# Fitting an antibody to a charged face of an N-acetyltransferase

How does an antibody grip a surface that water already suits so well? This site on a Bacteroidaceae N-acetyltransferase is largely helical and mixes carboxylates with arginines, neutral polar groups and a few nonpolar side chains. Any polar group the antibody covers gives up water and needs a partner in return.

Target sequence: MNPKVLKSNNNYPFKNFSGTVWYVAMGDGDISGFMPLKRNNTGFHIDNYYISDDDPSVIDSLLDSLTEAMNNGKFSLTALVHKRHVRDFRRNHFNTTIELSEYDMMQYAPVGYE

Starting antibody Fv: VH: QVQLQESGPGLVKPSETLSLTCTVSGFSVSDRDWHWVRQAPGKGLEWLGVILRNGITYYNTPFTSRLTISVDTSKNQFSLKLSSVTAADTAVYYCARLKAGALDHWGQGTLVTVSS VL: EIVLTQSPDFQSVTPKEKVTITCRASQSIDGELHWYQQKPDQSPKLLIKHAKMLQSGIPSRFSGSGSGTDFTLTINSLEAEDAATYYCQQFDIYPWTFGQGTKLEIK

The predicted pose of the binder on its target:
Amino acid sequence: MNPKVLKSNNNYPFKNFSGTVWYVAMGDGDISGFMPLKRNNTGFHIDNYYISDDDPSVIDSLLDSLTEAMNNGKFSLTALVHKRHVRDFRRNHFNTTIELSEYDMMQYAPVGYE
Amino acid sequence: QVQLQESGPGLVKPSETLSLTCTVSGFSVSDRDWHWVRQAPGKGLEWLGVILRNGITYYNTPFTSRLTISVDTSKNQFSLKLSSVTAADTAVYYCARLKAGALDHWGQGTLVTVSS
Amino acid sequence: EIVLTQSPDFQSVTPKEKVTITCRASQSIDGELHWYQQKPDQSPKLLIKHAKMLQSGIPSRFSGSGSGTDFTLTINSLEAEDAATYYCQQFDIYPWTFGQGTKLEIK
């Protein structure tokens, strides 16, 4: 179970935390990124994620943890991914399902997912 | 903790197939991407190829016709076969795990000598 | 294919001195570069990911910088145990490639 960690409350809208899991990356005591997971009918979904300075090492760290959890639970994971991060998500085995103007909808499915 | 161990014959004759196996402990072979890297004596590191968790492979250009990387999930192993070897294929062969974008764990390496 | 050229190939260095190793990519790889250390008769060890992210357990005297085509590994106060060969490695596109290596010796 990943800890729930809140970034600065002054500038960060909060959703209902019931049933919501947050994956958080830390750097030197500060939050360097986060990805909130919303449950859907087939697995989980990410939107409204944050990556400090678009740091690809933070993306890789978060997605490594997330995809491992999806493998263990046999869940698919979809994400609304900003165009500038699509290459980083693809490197982590996400594939584009829908191209939008500012984002791609992308999906990760573990091997053997049905 | 994750451990990787290469195994296979240390001596292979020219024109034959070099076959190595990497045994993975402490982690499921099905959940990661797995790499092979080699190093000729006194030389630098040479990336050979990868097998992704979905079974897709990518091989370094000089090896595309000779190299096969595969996974055996029942034994928690992945393997390398390099056909038609010559003395130029003499090297230490490493298996390695990809985690969070980098090769974070390597086997100890095994020397394979190609000689008559 | 992306060629990585390291400089110098070899350097003999006095302990406590600052060491700088460079890696130049034949085309932009943004920040998609790692650094590895390999001591004699050992497997490579990951030092730095994504050009500048120091790995857990690696001494803080190591640092990395750069983006695009020019990358630097710095050892700010060399220790005897840092005698090794250092490799940069790009992971921007397949095939992945390594630099030719930089061998550091203590003198």
């Amino acid at each position: 179970m990943n800890p729930k960690v809140l970034k600065s409350n002054n500038n960060y809208p909060f959703k209902n935390f019931s049933g919501t899991v947050w994956y958080v990356a830390m750097g030197d005591g500060d939050i360097s990124g986060f990805m909130p997971l919303k449950r859907n009918n087939t697995g989980f979904h990410i939107d409204n994620y944050y990556i400090s300075d678009d740091d690809p090492s933070v993306i890789d760290s978060l997605l490594d943890s997330l995809t491992e959890a999806m493998n263990n639970g046999k869940f698919s994971l979809t994400a609304l991914v900003h165009k500038r991060h699509v290459r980083d998500f693809r490197r982590n085995h996400f594939n584009t399902t829908i191209e939008l103007s500012e984002y791609d909808m992308m999906q990760y499915a573990p091997v053997g997912y049905e | 903790q994750v451990q990787l161990q290469e195994s296979g014959p240390g001596l292979v004759k020219p024109s034959e197939t070099l076959s190595l196996t990497c045994t993975v402990s402490g982690f499921s072979v099905s959940d990661r991407d797995w790499h092979w890297v080699r190093q000729a004596p006194g030389k630098g590191l040479e990336w050979l190829g990868v097998i992704l968790r979905n079974g897709i492979t990518y091989y370094n250009t000089p090896f595309t016709s000779r190299l096969t990387i595969s996974v055996d999930t029942s034994k928690n192993q992945f393997s390398l076969k390099l056909s038609s070897v010559t003395a130029a294929d003499t090297a230490v062969y490493y298996c390695a795990r990809l985690k969070a974008g980098a090769l974070d764990h390597w086997g100890q390496g095994t020397l394979v000598t190609v000689s008559s | 294919e992306i060629v990585l050229t390291q400089s110098p190939d070899f350097q003999s260095v006095t302990p406590k001195e600052k060491v700088t190793i460079t890696c130049r990519a034949s085309q932009s790889i943004d920040g998609e570069l790692h650094w590895y250390q390999q001591k004699p008769d050992q497997s490579p060890k990951l030092l730095i990911k994504h050009a500048k992210m120091l790995q857990s357990g690696i001494p803080s005297r190591f640092s990395g910088s750069g983006s695009g085509t020019d990358f630097t590994l710095t050892i700010n106060s060399l220790e005897a145990e840092d005698a090794a060969t250092y490799y940069c490695q790009q992971f921007d596109i397949y095939p992945w490639t390594f630099g030719q290596g930089t061998k550091l010796e203590i003198k």

All structures here are modelled, so every effect on binding is a prediction rather than a measurement. Each variant is compared with the reference, the best design up to that point. Antibody residues are marked VH or VL, and numbered residues without that mark belong to the target. Numbering runs sequentially along each chain.

## The VH loops

Would the VH Lys99→Arg variant bind less well than the reference?

Prediction: Yes, less well. The lysine, in CDR-H3, forms a salt bridge with target Asp64. Arginine keeps the positive charge, but the variant cannot be placed reliably on the target, so its contacts offer no explanation.

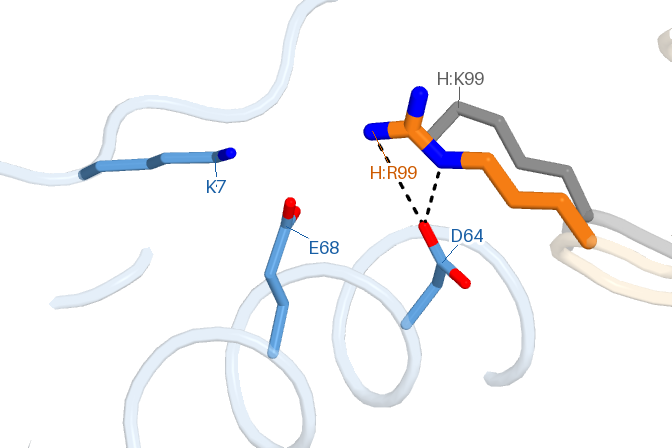
VH Lys99→Arg near target Lys7, Asp64 and Glu68, with the old side chain gray, the new one orange and target residues blue. The close-ups each come from a single predicted structure, whose polar contacts are dashed; only those that persist from model to model count as bonds in the text.

Should VH Asp33→Asn be avoided?

Prediction: Yes, binding drops. This CDR-H1 aspartate rests against target His93 and hydrogen-bonds to it. Asparagine is nearly the same shape, which suggests that the charge matters, though there is no dependable model of this complex to confirm it.

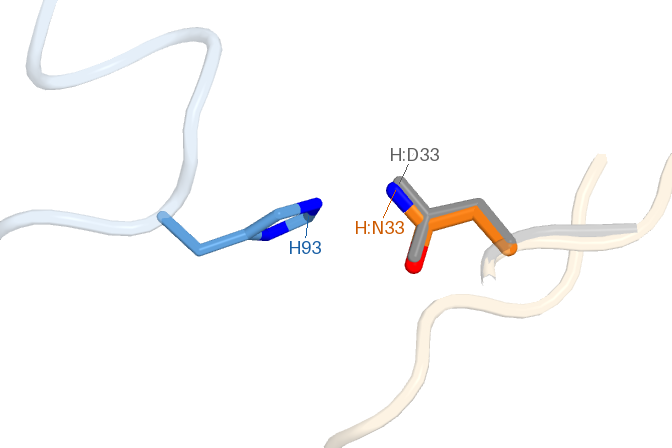
VH Asp33→Asn laid onto the reference's pose, with target His93.

How does VH Asp31→Asn fare against the reference?

Prediction: It fares far better and becomes the reference. Aspartate at this CDR-H1 position simply leans on target Asn71. Asparagine keeps that contact, adds a backbone hydrogen bond to Asn71, settles against Pro110 and Val111, and hydrogen-bonds to the Val111 backbone. Meanwhile, VH Arg53 trades its contact with Val111 for a hydrogen bond to Tyr108. A neutral amide, able to donate hydrogen bonds, probably suits this uncharged patch better than a carboxylate does.

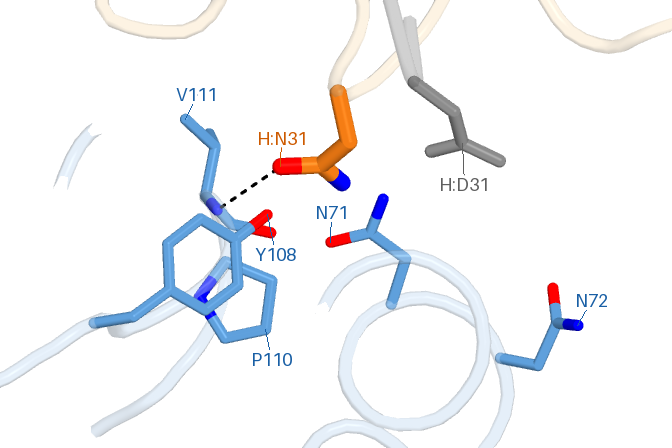
VH Asp31→Asn with target Asn71, Asn72, Tyr108, Pro110 and Val111.

Should we worry that VH Ala100→Lys might wreck binding?

Prediction: Yes, binding worsens sharply. The CDR-H3 alanine lies against target Asp64 and hydrogen-bonds to it through its backbone. Lysine yields no trustworthy pose, so we can only suspect that this close approach favors a small residue.

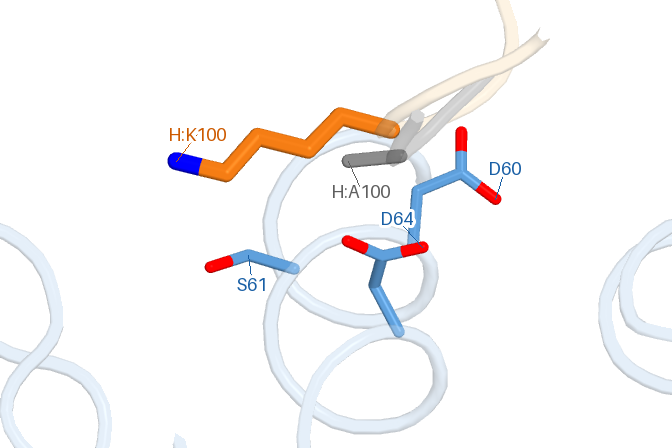
VH Ala100→Lys with target Asp60, Ser61 and Asp64.

## The VL loops

Would VL Met53→Thr weaken binding relative to the reference?

Prediction: No, it would bind better, and the swap is carried forward. In the reference, this CDR-L2 methionine only grazes target Ser57. Threonine sits against the serine and hydrogen-bonds to it, so a short polar side chain seems the better match for this small polar partner.

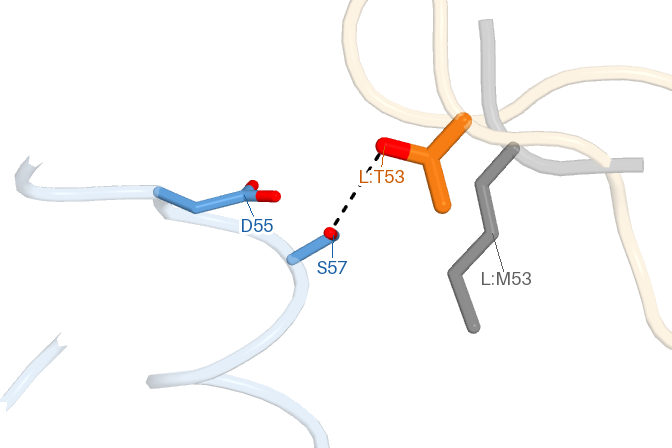
VL Met53→Thr with target Asp55 and Ser57.

Is VL Asp30→Gln a swap to avoid?

Prediction: Not necessarily; it is about neutral, and the reference stays. The CDR-L1 aspartate forms a salt bridge with target Arg87, which glutamine merely brushes. Elsewhere, VH Lys99 gains a salt bridge with Glu68, perhaps offsetting the loss.

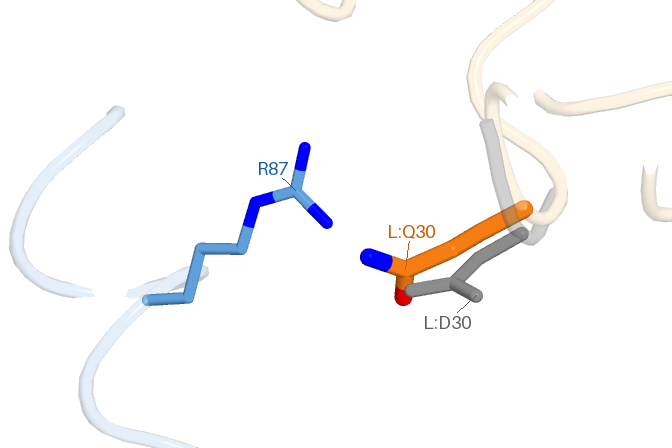
VL Asp30→Gln with target Arg87.

How does VL Phe91→Leu compare?

Prediction: It fares worse. The CDR-L3 phenylalanine presses against target Arg91, whereas leucine hardly reaches it. Both are hydrophobic, but a broad aromatic ring probably gives arginine a better surface to lie on.

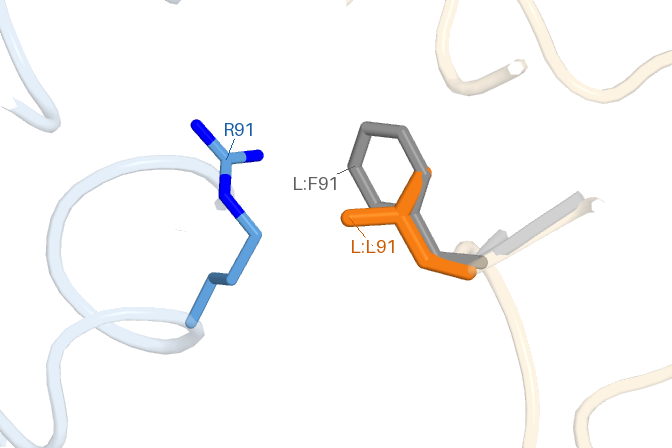
VL Phe91→Leu with target Arg91.

Is there reason to fear for binding with VL Glu32→Tyr?

Prediction: No, binding should improve, and this variant becomes the reference. The CDR-L1 glutamate forms salt bridges with target Arg87 and Arg91, but also sits near the negative Asp88. Tyrosine lies against both arginines and Pro56, and hydrogen-bonds to Asp88. VH Leu52 also gains packing against His93, as does VL His50 against Asp60. Replacing a repulsion with a hydrogen bond, together with the added packing, appears to outweigh the lost salt bridges.

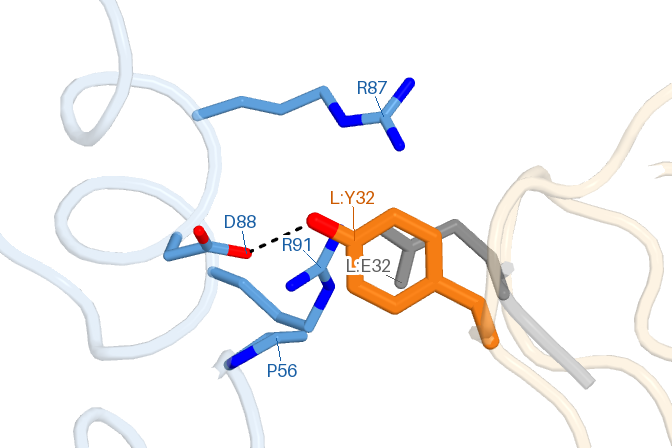
VL Glu32→Tyr with target Pro56, Arg87, Asp88 and Arg91.

Would the VL His50→Trp variant hold the target less well?

Prediction: Yes, less well. The CDR-L2 histidine fits against target Pro56, Ser57 and Asp60, with a hydrogen bond to Asp60. Tryptophan keeps most of this but packs against Arg91 in place of Asp60. VL Tyr32 then loses its Pro56 contact and its hydrogen bond to Asp88, bonding to Arg87 instead. The larger ring may be unsettling its neighbor.

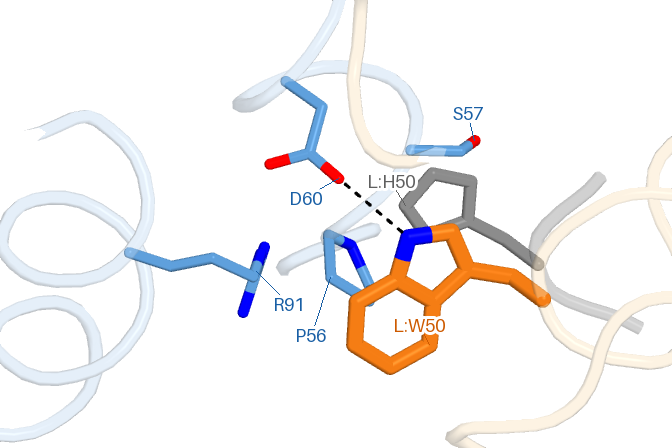
VL His50→Trp with target Pro56, Ser57, Asp60 and Arg91.

## VH contacts around target His93 and Asp64

Should we steer clear of VH Arg53→Ser?

Prediction: Yes, binding drops. The CDR-H2 arginine lies against target His93 and hydrogen-bonds to both His93 and Tyr108. Serine only skims His93 and Val111, and is probably too short to do the same job. VH Asn31 also loses its Pro110 contact, and VH Ala100 its backbone hydrogen bond to Asp64.

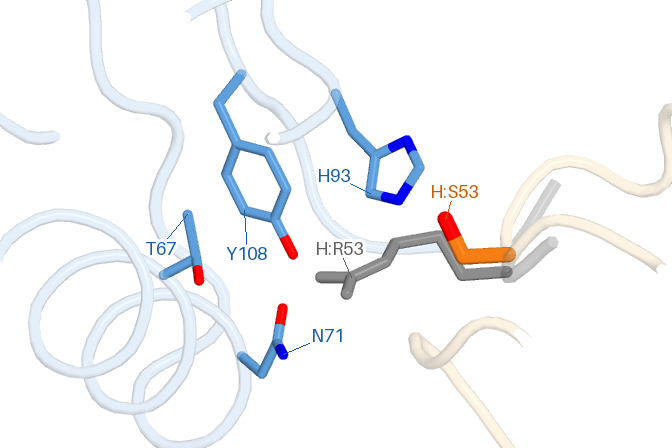
VH Arg53→Ser with target Thr67, Asn71, His93 and Tyr108.

How does VH Ala100→Lys fare now that the reference carries VL Thr53 and VL Tyr32?

Prediction: It fares worse. This time the lysine can be placed: it keeps alanine's packing and backbone hydrogen bond with target Asp64 and adds contact with Ser61. These contacts do not explain the loss. One possibility is that confining a long, charged side chain has a cost that no salt bridge repays.

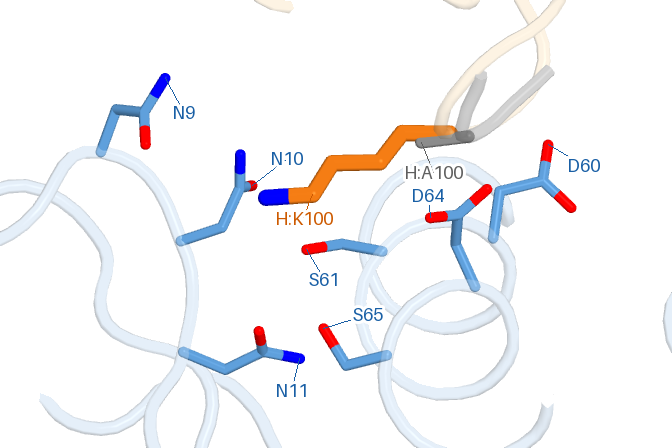
VH Ala100→Lys with target residues including Asp60, Ser61, Asp64 and Ser65.

Should VH Asp33→Ser make us nervous?

Prediction: Yes, binding worsens greatly. The reference's aspartate hydrogen-bonds to target His93, while the serine variant's placement is too uncertain to interpret. Being shorter and uncharged, serine may be a poor partner for the histidine.

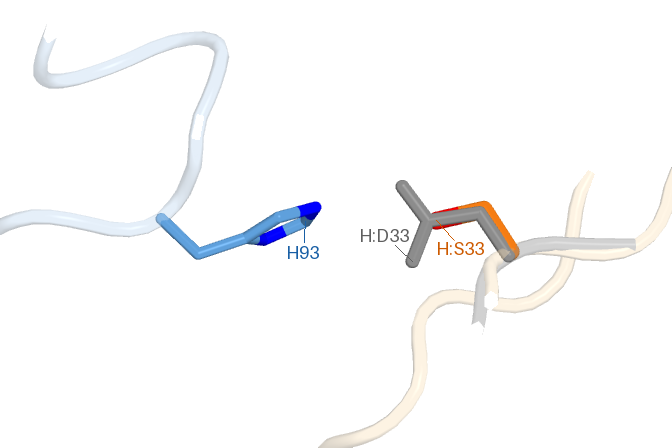
VH Asp33→Ser laid onto the reference's pose, with target His93.

Would VH Asp33→Ala bind less well than the reference?

Prediction: Yes, far less well. Alanine gives up the hydrogen bond to target His93 and makes no lasting contact of its own. VH Asn31 loses its hold on Asn71, Pro110 and the Val111 backbone, while VH Arg53 gains a salt bridge with Asp64 and a hydrogen bond to Thr67. Taken with the asparagine and serine variants, this suggests that the carboxylate helps align the surrounding interface.

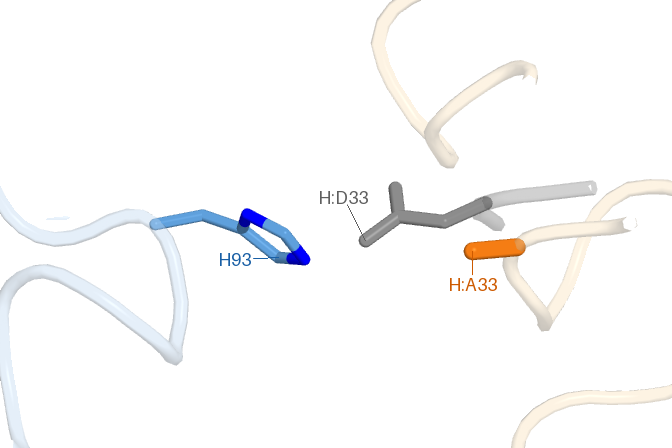
VH Asp33→Ala with target His93.

## CDR-L1 and CDR-H1

Should VL Tyr32→Ser be avoided?

Prediction: Yes, binding falls. Tyrosine spans target Pro56, Arg87 and Arg91 and hydrogen-bonds to Asp88. Serine keeps no consistent contact, and VL His50 stops packing against Asp60. A hydroxyl apparently needs the ring's reach and surface to be useful here.

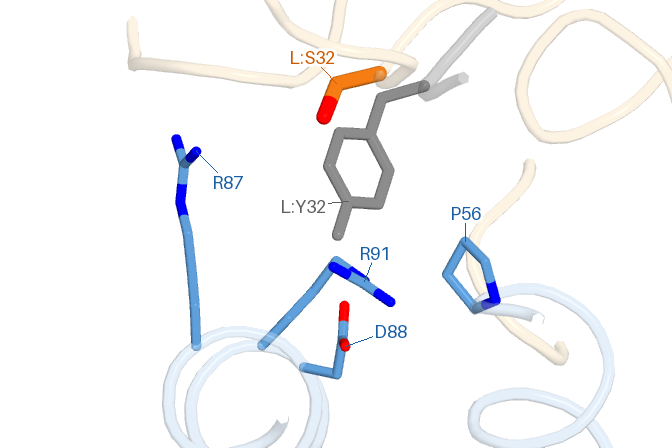
VL Tyr32→Ser with target Pro56, Arg87, Asp88 and Arg91.

Briefly, how does VH Asn31→Ser compare with the reference?

Prediction: It fares worse. Asparagine rests against target Asn71 and Pro110 and hydrogen-bonds to the Val111 backbone. Serine retains only a faint contact with Asn71, although VH Arg53 picks up packing against Val111. Since aspartate and serine both rank below asparagine, the position seems to favor the amide itself, beyond mere neutrality.

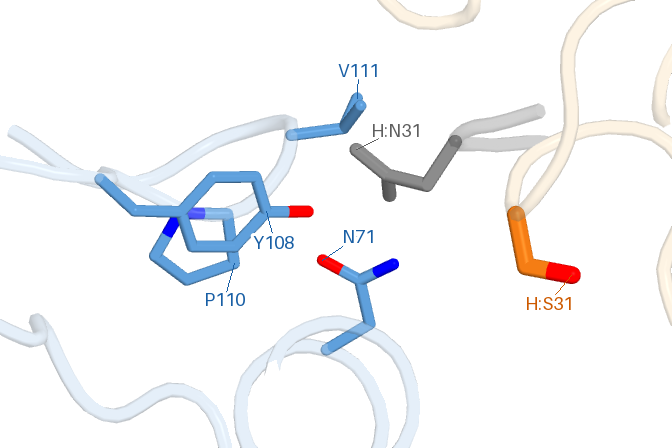
VH Asn31→Ser with target Asn71, Tyr108, Pro110 and Val111.

## The whole interface

The best design overall carries VH Asp31→Asn + VL Glu32→Tyr + VL Met53→Thr. It is predicted to bind far better than the starting design, and its interface is modelled with confidence.

Final sequence: VH: QVQLQESGPGLVKPSETLSLTCTVSGFSVSNRDWHWVRQAPGKGLEWLGVILRNGITYYNTPFTSRLTISVDTSKNQFSLKLSSVTAADTAVYYCARLKAGALDHWGQGTLVTVSS VL: EIVLTQSPDFQSVTPKEKVTITCRASQSIDGYLHWYQQKPDQSPKLLIKHAKTLQSGIPSRFSGSGSGTDFTLTINSLEAEDAATYYCQQFDIYPWTFGQGTKLEIK

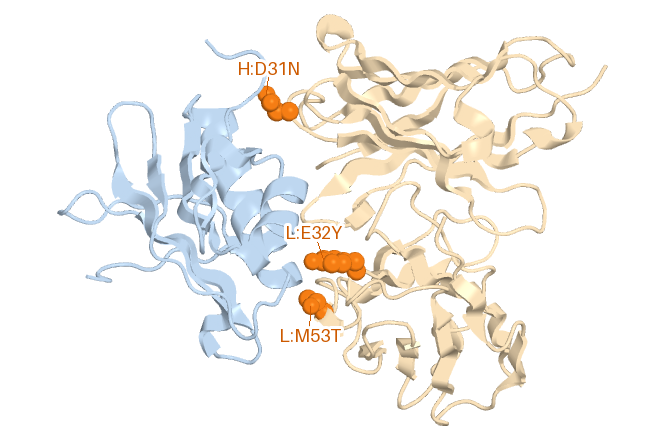
The whole final complex, with the target pale blue, the antibody pale orange and the side chains that differ from the start as orange spheres.

What, then, does this target want? On the VH side, the predictions favor an amide at VH 31 beside target Asn71, Pro110 and Val111, an aspartate at VH 33 for His93, and a long arginine at VH 53 linking His93 with Tyr108. Target Asp64 is best met by lysine at VH 99 and a small alanine at VH 100. VH Arg32 also pairs with Asp64 and Glu68, though no variant tests it.

On the VL side, they favor aromatic rings against the target's arginines: phenylalanine at VL 91, and tyrosine at VL 32, where it also satisfies Asp88. Histidine at VL 50 and threonine at VL 53 supply modestly sized polar partners for Asp60 and Ser57. Of the salt bridges to Arg87, the one from VL Asp30 appears replaceable, while that from VL Asp92 is untested.

The predictions argue against trimming side chains that reach their partners, adding bulk at VL 50, VH 99 or VH 100, and removing the carboxylate at VH 33. They also caution against choosing a residue just because an opposite charge lies nearby: on this mixed surface, a side chain has to suit all of its neighbors.